# Side-chain changes in a minibinder against a CBM-cenC domain-containing protein

The target is a CBM-cenC domain-containing protein from Verrucomicrobiota, or possibly one domain of it: MSYRVSLTVLLAAMASFSSLCRADEALNLENPGFEADRQGWVWGKEDSESELSRVTTESAYKGKLGLSVIVADGEQAPMGSSVLSNKVPVEPGSVYRMTFYARCNEKSGIGVMLQFYNEGFSIVGDAKQILPMEVGDWTEYKVEAPAPPNAAYAAIFIHSWSRNRCNVDFDDFTISKVTKP

The starting design is a minibinder of 70 residues: MEEDVLDDVLEFLKFHGYLELGKSTIIPEKKEDDGYTVTVYYFKFKTKEKKVMIKFFRDDNFINYKVIEV

Here is the predicted structure of the unmutated complex.
């Protein structure tokens, strides 16, 4: 039975299978689960001063810590919440996937963006945004997007747009380069 | 309502480093029913350089954006 497959066929089959089974390439996102508190992430000034986005034990999906974002009254924090990841290198035209877990404690007015940047660190392309809006337990969210022609980097931007209310927990972020067969 | 959108645009631009104190100017190029197209200029000594042109528009509970020109 086992040697019905010749070495040549097995080698070709393994090569084809390897190509089809190649895993997505995880990019080097710093502190993706907030276990190092705020390290690697940039907080907006108003967010930080108003303690809208906080790293807490109560917001952990995995590990000990996660991100809590609470904007109870958007009039008190007109800039809203702003938390930005480190930038990771990307290749124009390649497809990238952002994933994360979120738990919405109320209907959310918060967006999570996979943002692309050119070599000069200017944002390029359209917003690739998802809103975790369904109240419930931890849910995995995913966004896929091709990097624009002039893209050199990507980052994750977590932002409650002006004067929106939200109460959401986040954890376990990833950015991966999608590998097609 | 228009003031709220513009405030959000200014804060977005400031957070992402498009606005440097005393060196940047925002020009609303076009007002549309659902938002603004803005151009940010960067002044360096005696020159003016177009930094980016972005359309910001409402989409349900948030503002979305589309980069038109960099």
């Amino acid at each position: 039975m086992s040697y019905r497959v010749s070495l040549t066929v097995l080698l070709a089959a393994m090569a084809s299978f390897s190509s089809l089974c190649r895993a997505d390439e995880a990019l080097n996102l710093e502190n993706p689960g907030f276990e190092a508190d705020r390290q690697g992430w940039v907080w907006g000034k108003e967010d930080s001063e108003s303690e809208l986005s906080r790293v807490t034990t109560e917001s952990a999906y995995k590990g000990k810590l996660g991100l809590s974002v609470i904007v109870a009254d958007g009039e008190q924090a007109p800039m809203g919440s702003s938390v930005l990841s480190n930038k990771v290198p990307v290749e124009p035209g390649s497809v990238y996937r952002m994933t994360f877990y979120a738990r919405c404690n109320e209907k959310s007015g918060i967006g999570v963006m996979l943002q692309f940047y050119n070599e000069g660190f200017s944002i390029v392309g359209d917003a690739k945004q998802i809103l975790p809006m369904e109240v419930g337990d931890w849910t995995e969210y995913k966004v896929e997007a091709p990097a624009p022609p002039n893209a050199a980097y990507a980052a994750i931007f977590i932002h409650s747009w002006s004067r929106n209310r939200c109460n959401v927990d986040f954890d376990d972020f990833t950015i991966s380069k999608v590998t097609k067969p | 309502m228009e003031e709220d959108v513009l405030d959000d645009v200014l804060e977005f631009l400031k957070f992402h480093g498009y606005l440097e104190l005393g060196k940047s100017t925002i020009i609303p190029e076009k007002k549309e029913d659902d938002g603004y197209t803005v151009t940010v200029y960067y002044f360096k000594f005696k020159t003016k350089e177009k930094k980016v042109m972005i359309k910001f528009f409402r989409d349900d509970n948030f503002i979305n954006y589309k980069v038109i020109e960099v």

The target site has a hydrophobic center, formed by Leu84, Ile123, Phe157 and Trp161, bordered by a polar loop carrying Ser162, Arg163 and Asn164. The binder lays helix 1 across the center and runs strand 4 along target residues 123 to 131. All structures and outcomes here are computed, and none has been tested in the laboratory. Each step changes the parent, meaning the best design so far, and is judged against it.

1. V67A, in strand 4, is predicted to be neutral, and the parent is retained. Binder Val67 rests against target Ile123 and Val124 and forms a backbone hydrogen bond with Gly125. Alanine only grazes target Gly125 and Asp126, while binder Asp8 gains a hydrogen bond to target Ser162. Either the valine contributes little or the new bond offsets its loss.

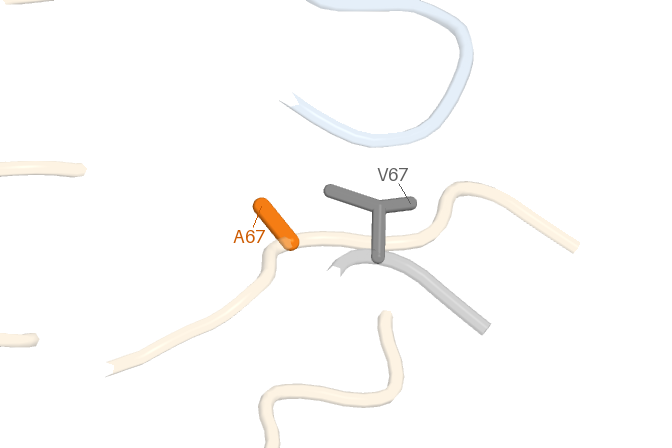
V67A, with the old binder laid onto the new pose, the old side chain gray and the new one orange; target residues, otherwise blue, are too distant to be drawn. Only one of the repeated predictions is pictured each time, with dashes for its possible hydrogen bonds; the discussion ignores those that don't recur across predictions.

2. H16L/I63L is predicted to bind much more weakly. In the parent, His16 of helix 1 contacts target Leu84, Ile123 and Phe157, and Ile63 of strand 4 holds target Trp161 through packing and a backbone hydrogen bond. The variant cannot be placed reliably on the target, so neither change can be singled out.

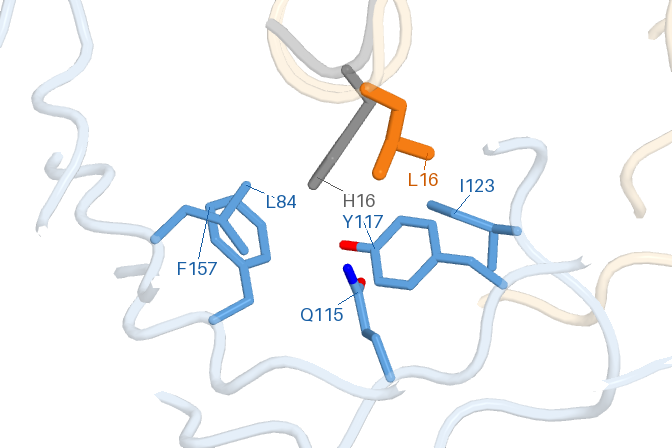
H16L, overlaid on the parent's pose, with target Leu84, Gln115, Tyr117, Ile123 and Phe157.

3. F12L, in helix 1, is predicted to be strongly deleterious. Binder Phe12 sits among target Ile123, Phe157 and Trp161, and with leucine no dependable binding arrangement emerges. Since leucine is also hydrophobic, this patch probably needs the size and flat face of an aromatic ring.

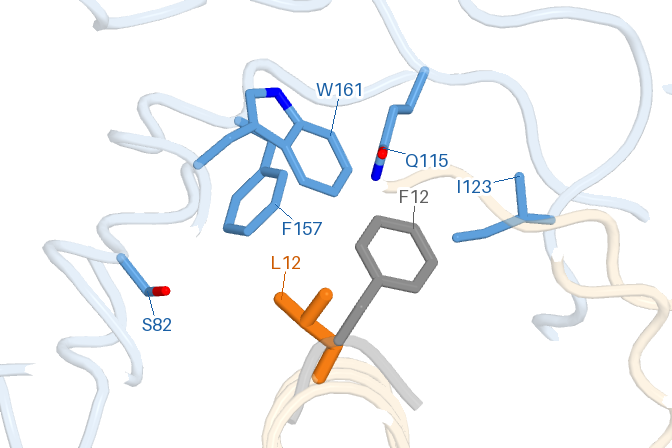
F12L, overlaid on the parent's pose, near target Ile123, Phe157 and Trp161.

4. With F15L/I63L/V67N, the modelled interaction gets weaker. Binder Phe15, in helix 1, covers target Val42, Gly44, Ser82, Leu84 and Phe157. Leucine may cover that surface less fully, and asparagine would bring a polar amide toward target Ile123 and Val124. The variant's placement is uncertain, however, and these effects cannot be separated.

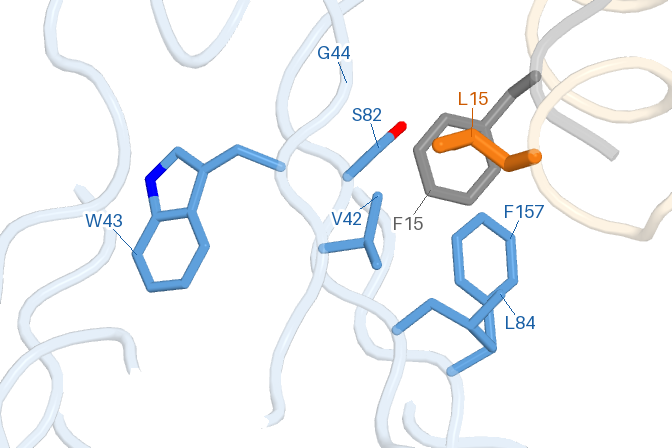
F15L, with target Val42, Trp43, Gly44, Ser82, Leu84 and Phe157.

5. D7K/I63K is inferior by the score. Binder Asp7, in helix 1, forms a salt bridge with target Arg163, and binder Ile63 lies against target Trp161. The variant has no trustworthy pose. Adding positive charges near an arginine is a plausible cause, though either lysine could be responsible.

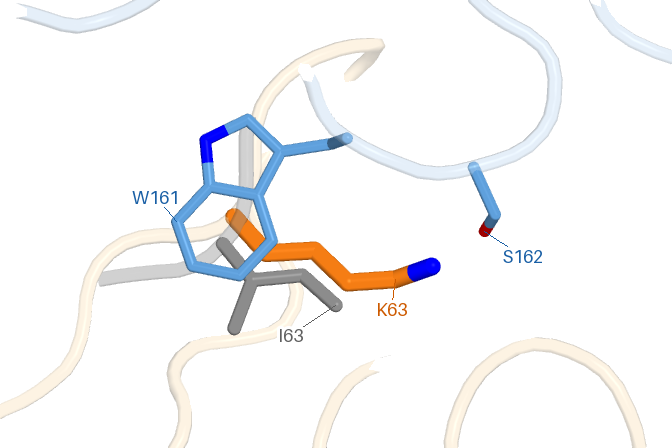
I63K, beside target Trp161 and Ser162.

6. E11I/F62L is predicted to be severely damaging. Binder Glu11, in helix 1, touches target Met79, while binder Phe62, in strand 4, nestles against target Gln129, Leu131 and Trp161. The new contacts cannot be assigned with confidence. Losing another ring beside Trp161 recalls step 3, but removing the glutamate may also matter.

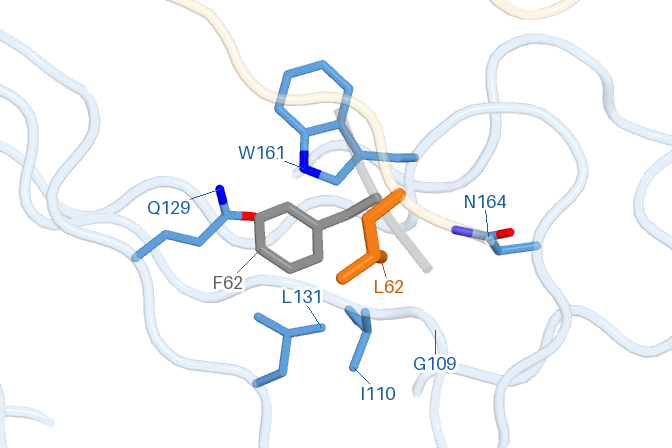
F62L, overlaid on the parent's pose, near target Ile110, Gln129, Leu131 and Trp161.

7. N61I, in the loop before strand 4, is predicted to bind more weakly. The backbone of binder Asn61 hydrogen bonds to target Asn164, whereas the variant finds no well-defined position. Asparagine adopts turn conformations that are difficult for a β-branched residue, so isoleucine may distort the loop.

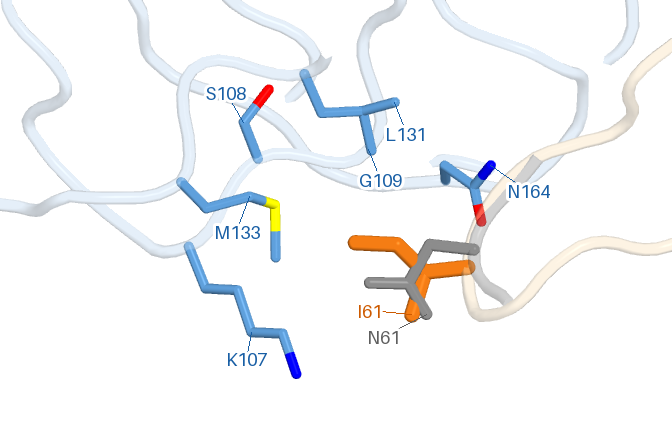
N61I, near target Ser108, Gly109, Leu131 and Asn164.

8. I54F/K55Y/V67A is predicted to bind more tightly and becomes the parent. In strand 3, Ile54 has no consistent target contact, but the longer Phe54 reaches target Ile123. Binder position 55 makes no steady contact before or after, and Ala67 this time keeps the valine's packing and backbone bond. Binder Asp8 and Glu69 gain hydrogen bonds to target Ser162 and Asn150, respectively. Fuller burial of Ile123 is a reasonable explanation, although I54F is not tested alone.

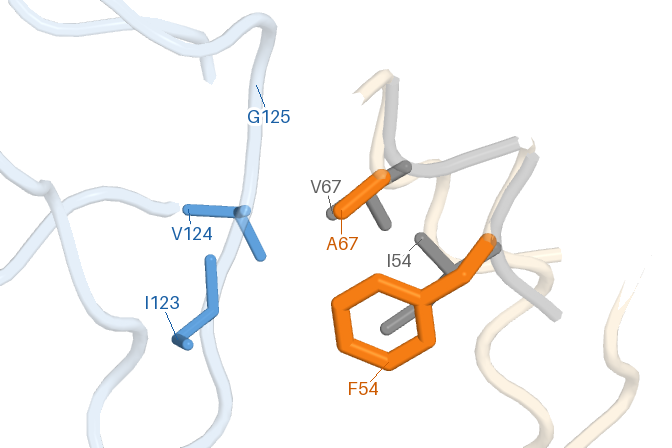
V67A and I54F, with target Ile123, Val124 and Gly125.

9. With E11D/I63L, the modelled interaction gets much stronger, and both changes are carried forward. Binder Asp11 still touches target Met79 but now lies near the like-charged target Glu46. Binder Leu63 keeps the packing and backbone bond with target Trp161. These local contacts do not explain the gain. Nearby, binder Tyr65 gains packing against target Met113 and Trp161, giving up Ile123 and its backbone bond to Ala127, which suggests that strand 4 settles differently. I63L also appears in steps 2 and 4, so those losses probably reflect the accompanying changes or the earlier parent.

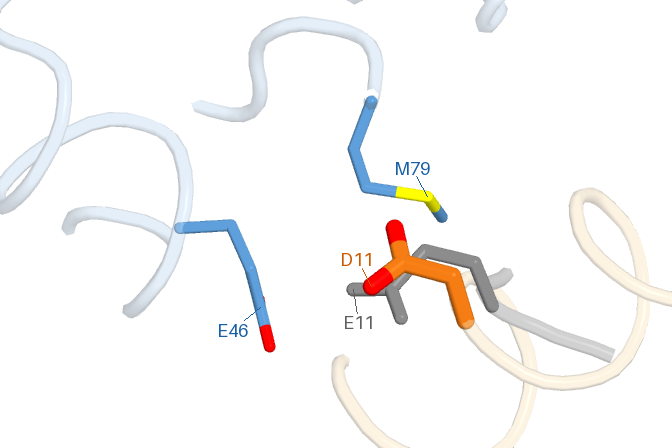
E11D, with target Glu46 and Met79.

10. T25L/K50S, in strands 1 and 3, is far inferior by the score. Neither position has a steady target contact in either design, so any effect is presumably indirect. Binder Tyr65 leaves target Met113 and returns to its earlier contacts with Ile123 and Ala127, and binder Asp8 loses its packing against target Ser162.

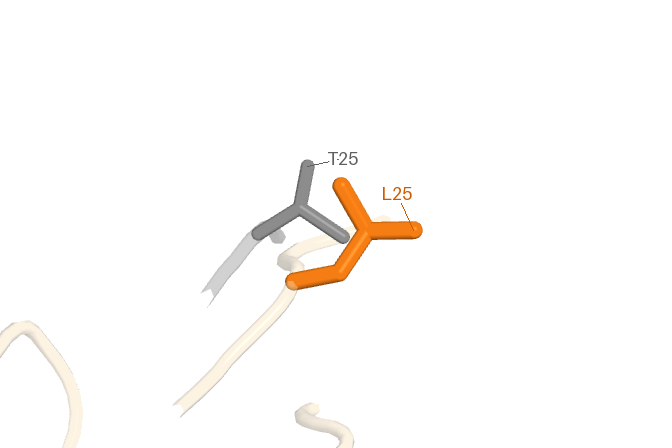
T25L, with no target residue near enough to be drawn.

11. R58W, in strand 3, is predicted to be beneficial and joins the parent. Binder Arg58 lies close to target Arg163, positive charge against positive charge. Tryptophan instead packs against that arginine, probably replacing repulsion with the favorable contact of an aromatic ring and a cation. Elsewhere, binder Tyr42 gains a hydrogen bond to target Ser122, binder Lys44 bonds to the backbone of target Phe121, and binder Phe45 leans on that same phenylalanine.

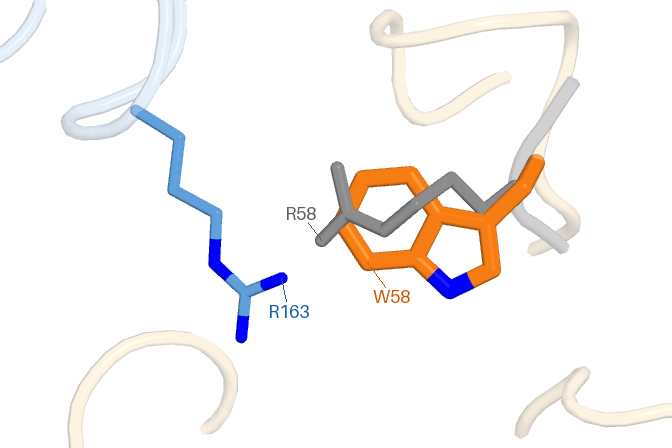
R58W, beside target Arg163.

12. N64E, in strand 4, is predicted to bind far more weakly. Binder Asn64 hydrogen bonds to target Gln129, whereas glutamate loses that bond and rests against target Lys128. The salt bridge from binder Asp4 to target Arg163 also disappears, as does the bond from binder Tyr42 to target Ser122. The short neutral amide seems to fit better than an acid, despite the neighboring lysine.

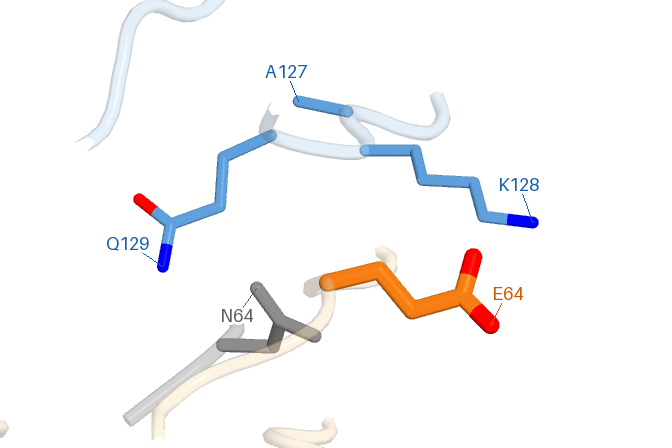
N64E, with target Ala127, Lys128 and Gln129.

13. H16F/L63I/A67V is predicted to be highly deleterious. Binder Phe16 keeps the histidine's contacts with target Ile123 and Phe157 and adds Leu84, Gln115 and Tyr117, but the whole binder shifts. Its residue 63 now makes a backbone bond to target Gln129 instead of Trp161, its Val67 lacks the bond to target Gly125, and the contacts gained at target Phe121 and Ser122 vanish. More packing at one position thus need not improve the whole, although no single change can be blamed.

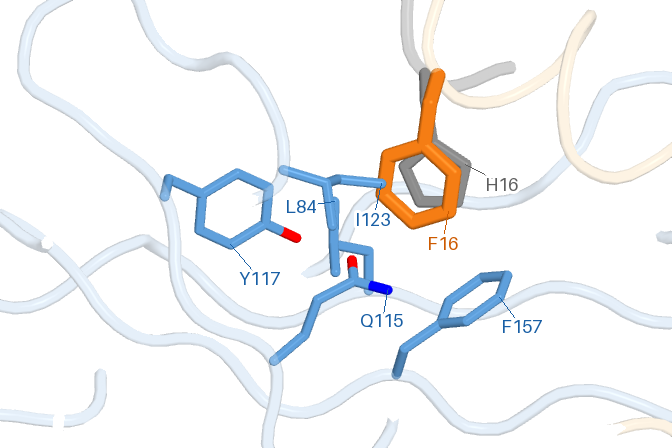
H16F, with target Leu84, Gln115, Tyr117, Ile123 and Phe157.

14. With L63K, the modelled interaction gets much weaker. Lysine still lies against target Trp161, but its backbone bond moves to target Gln129. The binder again shifts, and its Tyr42, Lys44 and Phe45 lose their hold on target Phe121 and Ser122. This isolated change suggests that leucine helps to align strand 4 in a way that a long, charged side chain cannot.

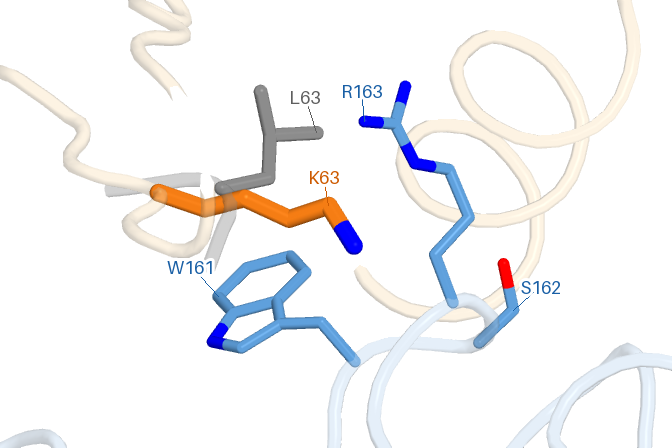
L63K, with target Trp161, Ser162 and Arg163.

15. D8K, in helix 1, is predicted to be very damaging. Binder Asp8 contacts target Trp161 and hydrogen bonds to both the backbone and the side chain of target Ser162. Lysine keeps the Trp161 contact and the side-chain bond but loses the backbone bond, and binder Phe56 parts from Trp161. A carboxylate can accept a bond from a backbone NH whereas lysine cannot, and a positive charge near target Arg163 may add to the cost.

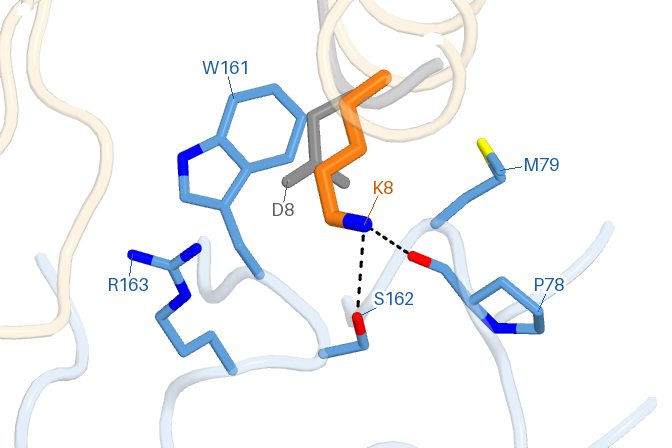
D8K, near target Met79, Trp161, Ser162 and Arg163.

16. F54M/L63V/K66L is predicted to bind much more weakly, and the parent stands. In a shifted pose, binder residue 54 moves from target Ile123 to Trp161, and the backbone bond of binder residue 63 moves from Trp161 to target Asn164. Binder residue 66 trades packing against target Asp126 for a backbone bond to Lys128. The changes cannot be separated, but as in steps 13 and 14, replacing Leu63 accompanies a displaced binder.

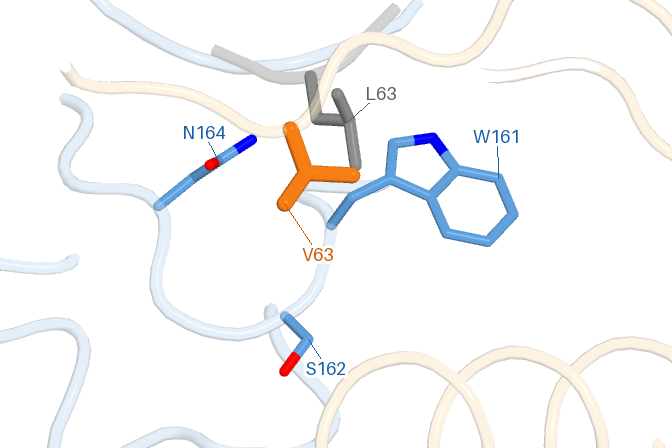
L63V, with the old binder laid onto the new pose, near target Trp161, Ser162 and Asn164.

The best design is that of step 11, which is predicted to bind far more tightly than the start and carries E11D/I54F/K55Y/R58W/I63L/V67A: MEEDVLDDVLDFLKFHGYLELGKSTIIPEKKEDDGYTVTVYYFKFKTKEKKVMFYFFWDDNFLNYKAIEV

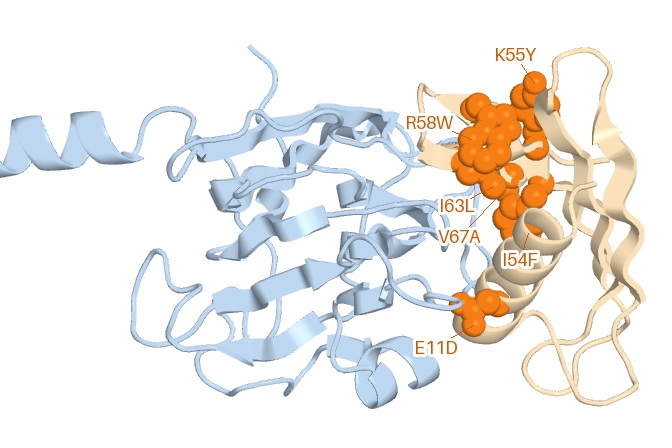
The final complex, with the target pale blue, the binder pale orange and the side chains that differ from the start as orange spheres.

Against this target, the predictions favor aromatic side chains over the hydrophobic center. The evidence is clearest for binder Phe12, while Phe15, Phe54 and Phe62 are supported only by combined changes. At the target's Ser162 and Arg163, they favor an acidic hydrogen bond acceptor at binder position 8 and tryptophan at 58. In and beside strand 4, they favor asparagine at 61 and 64 and leucine at 63, the last introduced together with Asp11. Alanine suffices at 67.

The predictions disfavor positive charge near target Arg163, leucine in place of the central rings, isoleucine at binder position 61 and glutamate at 64. They also disfavor changes that pull the backbone of binder residue 63 away from target Trp161 or release target Phe121 and Ser122. Even positions without steady target contacts, such as the binder's 25 and 50 taken together, cannot be assumed free to vary.